Student: The target is the C-type lysozyme inhibitor domain-containing protein from Methylobacillus.

Target sequence: MKHVSLMLLCCLPLGACHSGSGPQARLYQCESGGVAQVAYTQDKAVLQYQENTHTLTQAISASGARYRNDALEWWSKGDEATLFTDDHGNAGDILDRCRHVPHH

Starting minibinder: GPVPEEQRELVDAFLDELIRRYGGGVSREIVARLRRAMLERAPEVVALIRRAGLTPESMQADPAKFKRALERVLRNAPPWLREQIEEFLRAQ

Tutor: The structures here are computed rather than measured, so every effect on binding is a prediction.

Student: Tell me what R20I with G24E does to affinity for the target.

Tutor: It raises predicted affinity, and this variant becomes the current lead. On binder helix 1, Arg20 lies against the target's Glu73, Phe84 and Ala91. Ile20 keeps Phe84, adds target Arg66 and Trp75, and forms a backbone hydrogen bond with Ala91. In the following loop, Glu24 reaches target Gly89 and Asn90, where glycine had no steady contact. A branched hydrocarbon plausibly suits the aromatic patch, though either mutation could supply the gain.

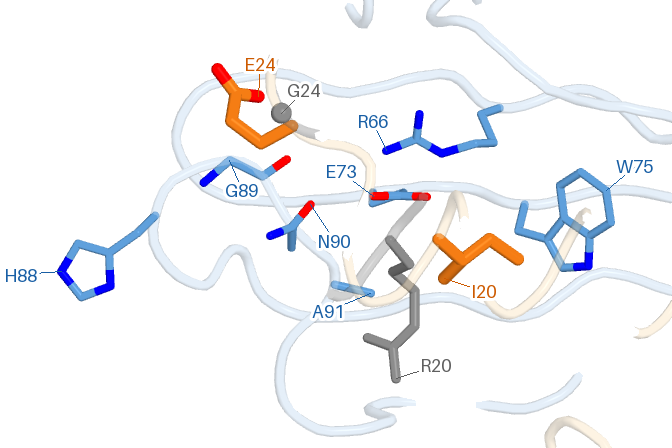
R20I and G24E near target Trp75, Gly89, Asn90 and Ala91, with old side chains gray, new ones orange and target residues blue. In every panel, a dashed line is a polar contact in that particular model; the text follows the consensus of the predictions, so the two can differ.

Student: Does D12E with I19V strengthen binding?

Tutor: Yes, modeled binding strengthens, and both helix 1 mutations join the current lead. Glu12 gives up the contact Asp12 had with target Ser63. The smaller Val19 keeps target Ser61 but leaves Ala62 and Arg66. Elsewhere, binder Val31 gains target Ala62 and binder Gln60 hydrogen-bonds to target Arg97, while binder Asp16 loses some contacts. The binder may be settling into a better fit, but neither mutation can take sole credit.

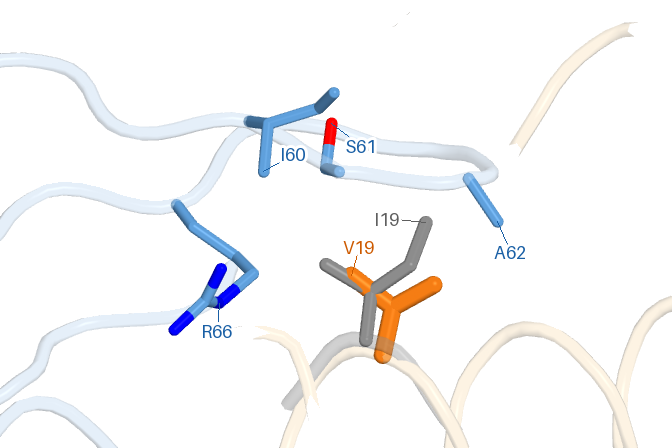
I19V beside target Ile60, Ser61, Ala62 and Arg66.

Student: Where does the L15W, R28A variant stand relative to the current lead?

Tutor: Far behind in predicted binding. In the lead, Leu15 on helix 1 rests on target Ala62, and Arg28 on helix 2 on target Ile60. The variant cannot be placed reliably, so its contacts are unknown. Tryptophan may fit poorly against this target loop, or the loss of arginine's reach may matter.

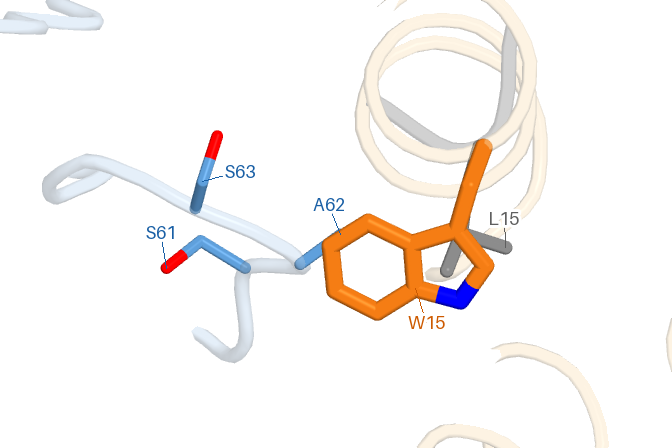
L15W laid onto the earlier pose, near target Ser61, Ala62 and Ser63.

Student: Say whether E17Y with I30T hurts or helps binding.

Tutor: It hurts, according to the prediction. Binder Glu17 on helix 1 has no steady contact, whereas Tyr17 leans on target Trp75. Meanwhile, binder Gln60 loses Trp75, and binder Arg21 loses its hydrogen bond to target Ala91. Tyrosine may be displacing a useful partner. Position 30 on helix 2 makes no lasting contact in either form.

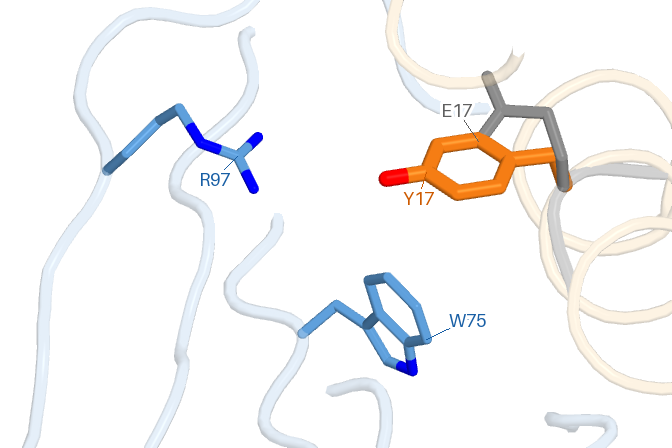
E17Y with target Trp75 and Arg97.

Student: Should L15W with Q60M be considered a downgrade from the current lead?

Tutor: Yes, a large predicted downgrade. Trp15 still touches target Ala62, and Met60, in a binder loop, still touches target Trp75. However, glutamine's hydrogen bond to target Arg97 disappears along with its polar amide. That loss, the bulk of tryptophan, or both could be responsible.

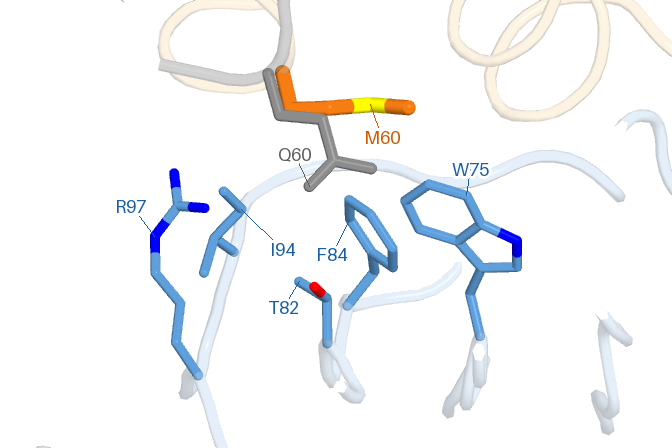
Q60M among target Trp75, Phe84, Ile94 and Arg97.

Student: With R28A and R72E, would the binder hold the target more firmly?

Tutor: No, it is expected to hold about as firmly, and the current lead stays. Ala28 only grazes target Ile60, and position 72 on helix 4 has no steady contact before or after. Arg28's packing therefore looks dispensable, which points to L15W as the likelier problem in the third step.

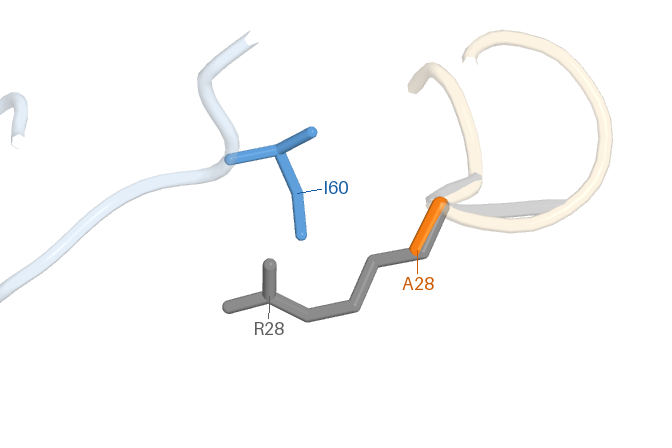
R28A beside target Ile60.

Student: What does E17Y with A61S do to affinity?

Tutor: It lowers computed affinity. Tyr17 lies against target Trp75 and Phe84, and binder Gln60 again loses Trp75. In the binder loop, Ser61 drops alanine's faint touch on target Arg97. Both steps with Tyr17 suggest that a new aromatic contact can cost more than it brings when the surface is already in use.

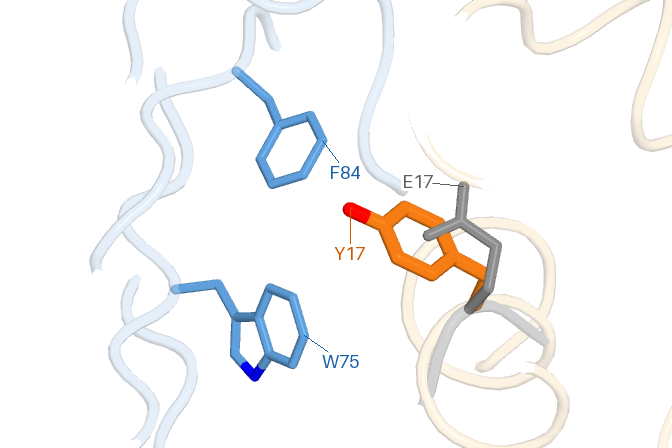
E17Y with target Trp75 and Phe84.

Student: Does L15W with A61S strengthen binding?

Tutor: No, predicted binding gets much weaker. The binder shifts, Trp15 loses leucine's contact with target Ala62, and Ser61 has no steady partner. Binder Val31 also leaves Ala62, and binder Gln60 loses its bond to target Arg97. L15W fares badly with each different companion, so its large ring probably does not fit where leucine does.

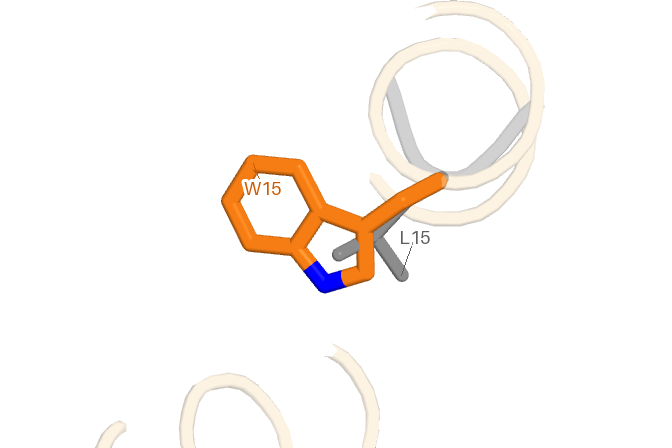
L15W with the old binder laid onto the new pose and no target residue near enough to draw.

Student: Where does E24K with V26A stand against the current lead?

Tutor: Level with it in the predictions, so neither loop mutation is kept. Lys24 preserves the packing on target Gly89 and the backbone bond to Asn90, adding a hydrogen bond to the backbone of target His88. Position 26 just brushes target Ile60 either way. Since reversing the charge is tolerated, position 24 seems not to depend on a particular charge.

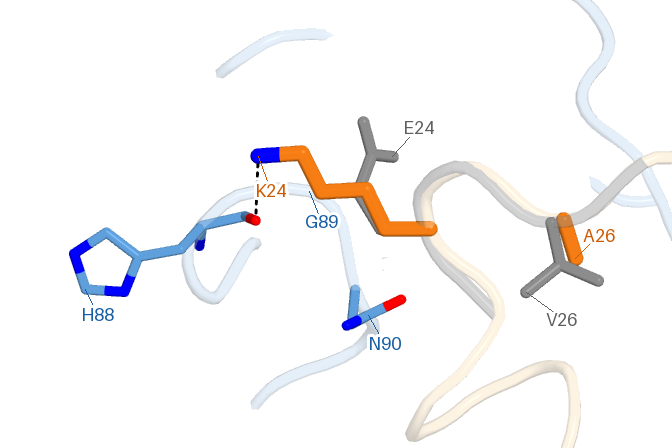
E24K and V26A with target His88, Gly89 and Asn90.

Student: Does I20R with A37K hurt or help?

Tutor: It hurts modeled binding badly, leaving no dependable pose. In the lead, Ile20 covers target Trp75 and Phe84, while Ala37 on helix 2 has no steady contact. Returning a charged side chain to that aromatic patch is the likelier cause, although the starting design does accommodate Arg20, and Lys37 may contribute.

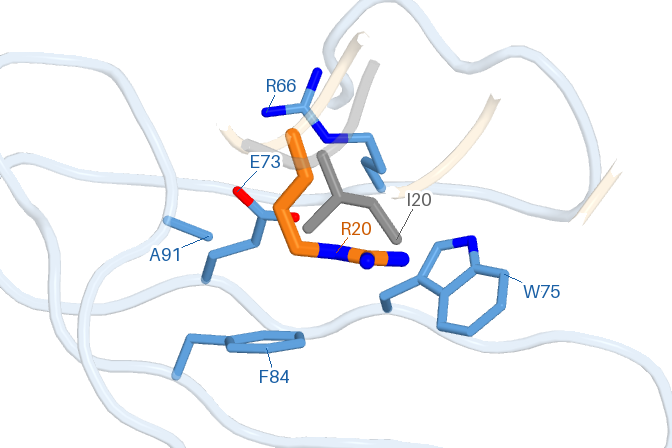
I20R among target Arg66, Glu73, Trp75 and Phe84.

Student: Is R21V with Q60H a downgrade?

Tutor: No, it is a predicted upgrade and becomes the current lead. On helix 1, Val21 gives up arginine's contacts with target Phe84, Ala91 and Gly92 but keeps its backbone bond to Asn90. His60 stays on target Trp75 and bonds to Arg97 through its own backbone. Binder Ala61 now bonds to Arg97 too, binder Pro63 meets target Ile94, and binder Arg35 bonds to the backbone of target Ala62. The gain may come from this broader seating, with each mutation's share unknown.

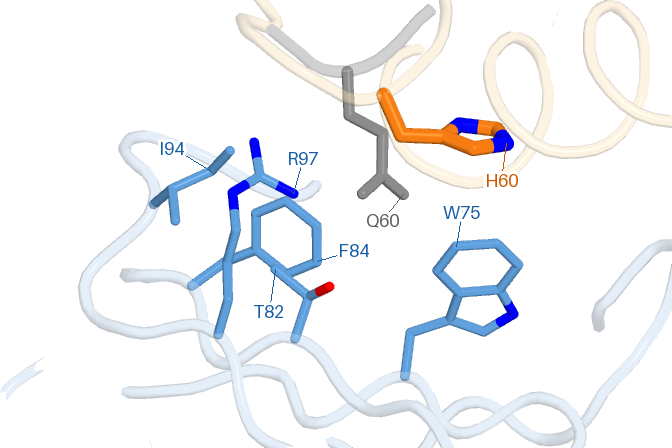
Q60H among target Trp75, Phe84, Ile94 and Arg97.

Student: Would D16N with G23K give a firmer hold?

Tutor: No, the expected hold is far less firm, and no convincing pose emerges. In the lead, Asp16 on helix 1 hydrogen-bonds to target Ser63, lies against Trp75 and forms a salt bridge with Lys77. Asparagine has a similar shape but lacks the charge for that bridge. Binder Gly23 bonds through its backbone to target Asn90, and lysine could also disturb that loop's shape.

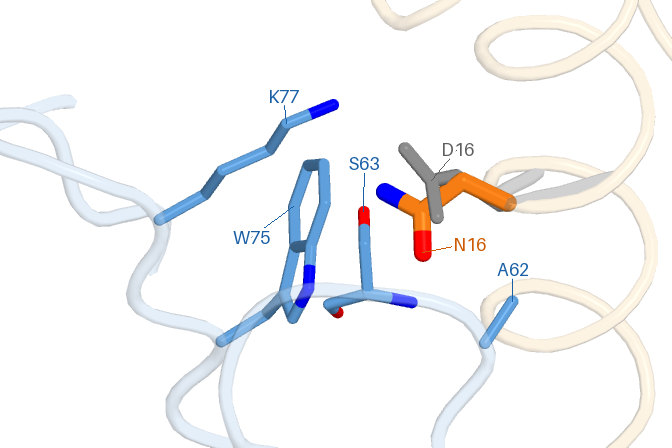
D16N laid onto the earlier pose, near target Ser63, Trp75 and Lys77.

Student: Tell me what D16N with R35K does to affinity.

Tutor: It lowers predicted affinity sharply, again without a reliable placement. Lys35 on helix 2 keeps the positive charge, though it might miss arginine's bond to target Ala62. With D16N common to this step and the previous one, losing the charge opposite target Lys77 is the simplest explanation.

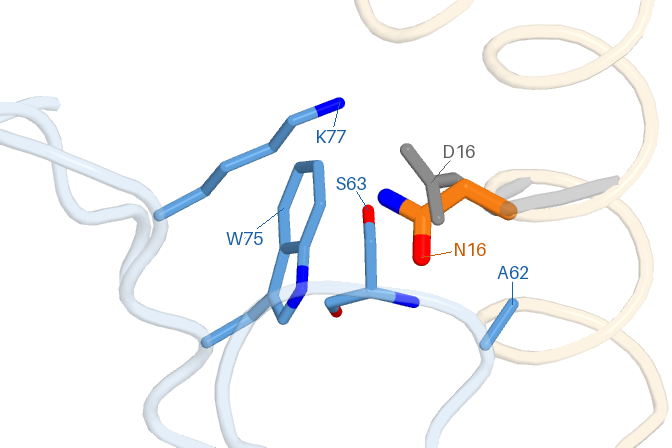
D16N overlaid on the earlier pose, with target Ala62, Ser63, Trp75 and Lys77.

Student: Does D16P with Y22T strengthen binding?

Tutor: No, computed binding is far weaker, and the new contacts are too uncertain to describe. Proline removes the carboxylate that serves target Ser63 and Lys77, and it may distort helix 1 because it has no backbone amide hydrogen. Tyr22, on the same helix, only skims target Asn90, making its replacement the less obvious cause.

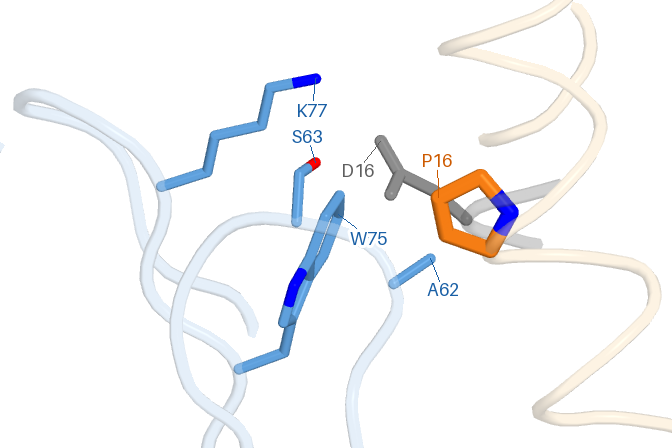
D16P laid onto the earlier pose, near target Ser63, Trp75 and Lys77.

Student: Where does D16L with E24Q stand relative to the current lead?

Tutor: Far behind, as modeled. The binder adopts a different pose, with Leu16 against target Ala39 and Val46, and Gln24 bonded to the backbone of target Thr55 instead of lying by Gly89 and Asn90. Leucine cannot replace aspartate's polar bonds, which may be why the original pose is lost.

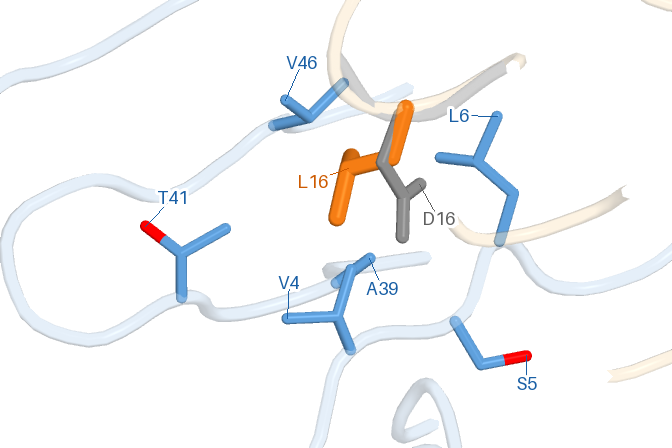
D16L with the old binder laid onto the new pose, near target Ala39, Thr41 and Val46.

Student: Say whether I20A with R28L hurts or helps.

Tutor: It hurts predicted binding greatly, and the binder finds no trustworthy position. Alanine is probably too short to cover target Trp75 and Phe84 as Ile20 does. Arg28's contact with target Ile60 looked dispensable earlier, so I20A is the stronger suspect, although leucine at 28 could bring its own problem.

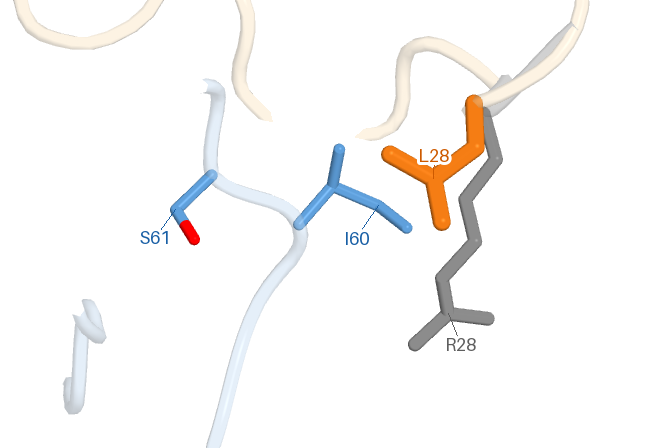
R28L laid onto the earlier pose, beside target Ile60 and Ser61.

Student: Should L15M with H60Q count as a downgrade?

Tutor: Yes, a large one in the predictions, with no clear pose to inspect. Flexible methionine replaces the leucine on target Ala62, and glutamine replaces the histidine ring on target Trp75. Earlier leads do bind in the models with Gln60, so suspicion falls partly on Met15, but the two effects cannot be separated.

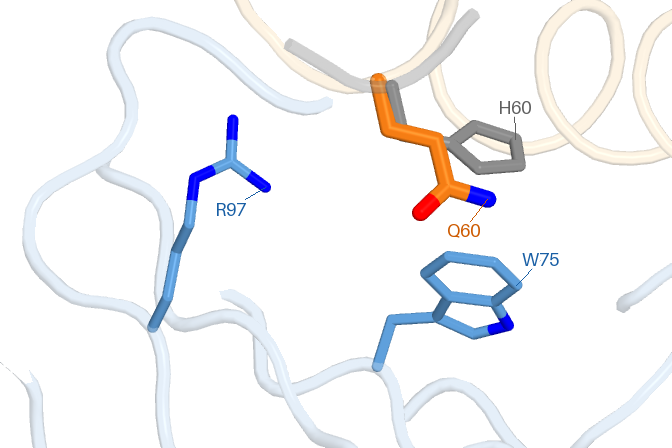
H60Q laid onto the earlier pose, with target Trp75 and Arg97.

Student: With V19I and E24S, would the binder hold on more firmly?

Tutor: No, it is predicted to hold much less firmly. Ile19 keeps the lead's contacts with target Ser61 and Arg66 and adds Ala62. Binder Asp16 gains contacts with target Ala62 and Ser63, while binder Val31 loses Ala62. Ser24 retains target Gly89 and Asn90. Crowding by isoleucine is possible, but these contacts do not explain so large a drop.

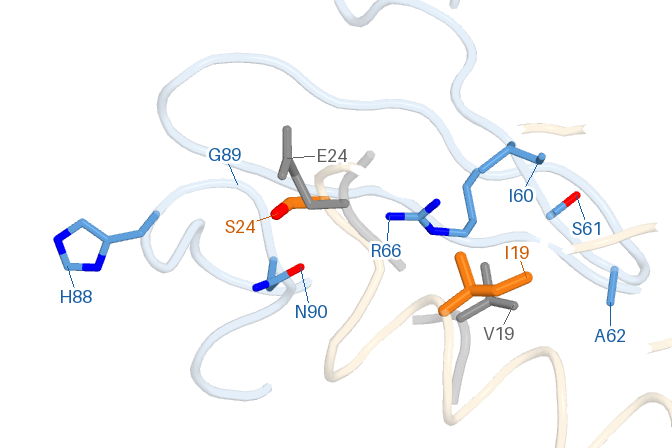
V19I and E24S with target Ser61, Ala62, Arg66, Gly89 and Asn90.

Student: Which design is best overall?

Tutor: The current lead, carrying D12E, I19V, R20I, R21V, G24E and Q60H. Its predicted binding is far better than the starting design's, and its interface is modeled with confidence.

Final sequence: GPVPEEQRELVEAFLDELVIVYGEGVSREIVARLRRAMLERAPEVVALIRRAGLTPESMHADPAKFKRALERVLRNAPPWLREQIEEFLRAQ

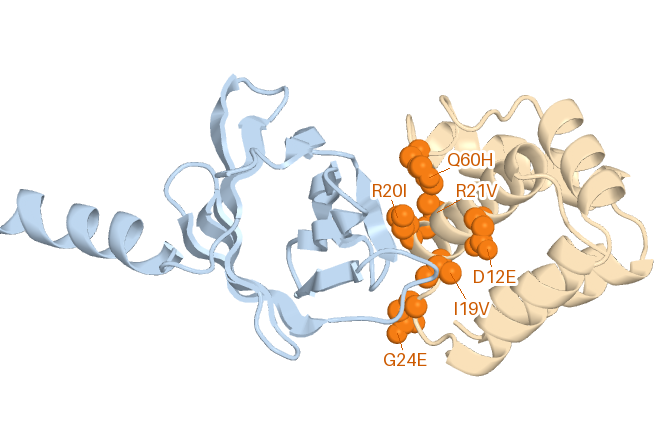
The whole final complex, with the target pale blue, the binder pale orange and side chains that differ from the start as orange spheres.

Student: What does this target want from a binder?

Tutor: The predictions favor an interface centered on binder helix 1, although paired mutations make each preference an inference. Position 16 appears to need aspartate's charge and hydrogen bonding, facing target Lys77 and Ser63. Position 20 does best with a branched hydrophobic isoleucine over target Trp75 and Phe84, position 15 with leucine against target Ala62, and position 19 perhaps with compact valine.

Around that center, the backbones of binder Val21, Gly23 and Glu24 engage target Asn90, while binder His60 sets its ring on target Trp75 and its backbone against Arg97. Lysine at 24 and alanine at 28 appear tolerated. The predictions argue against removing the charge at 16, placing tryptophan or possibly methionine at 15, using alanine or arginine at 20, and adding a tyrosine at 17 that competes for target Trp75.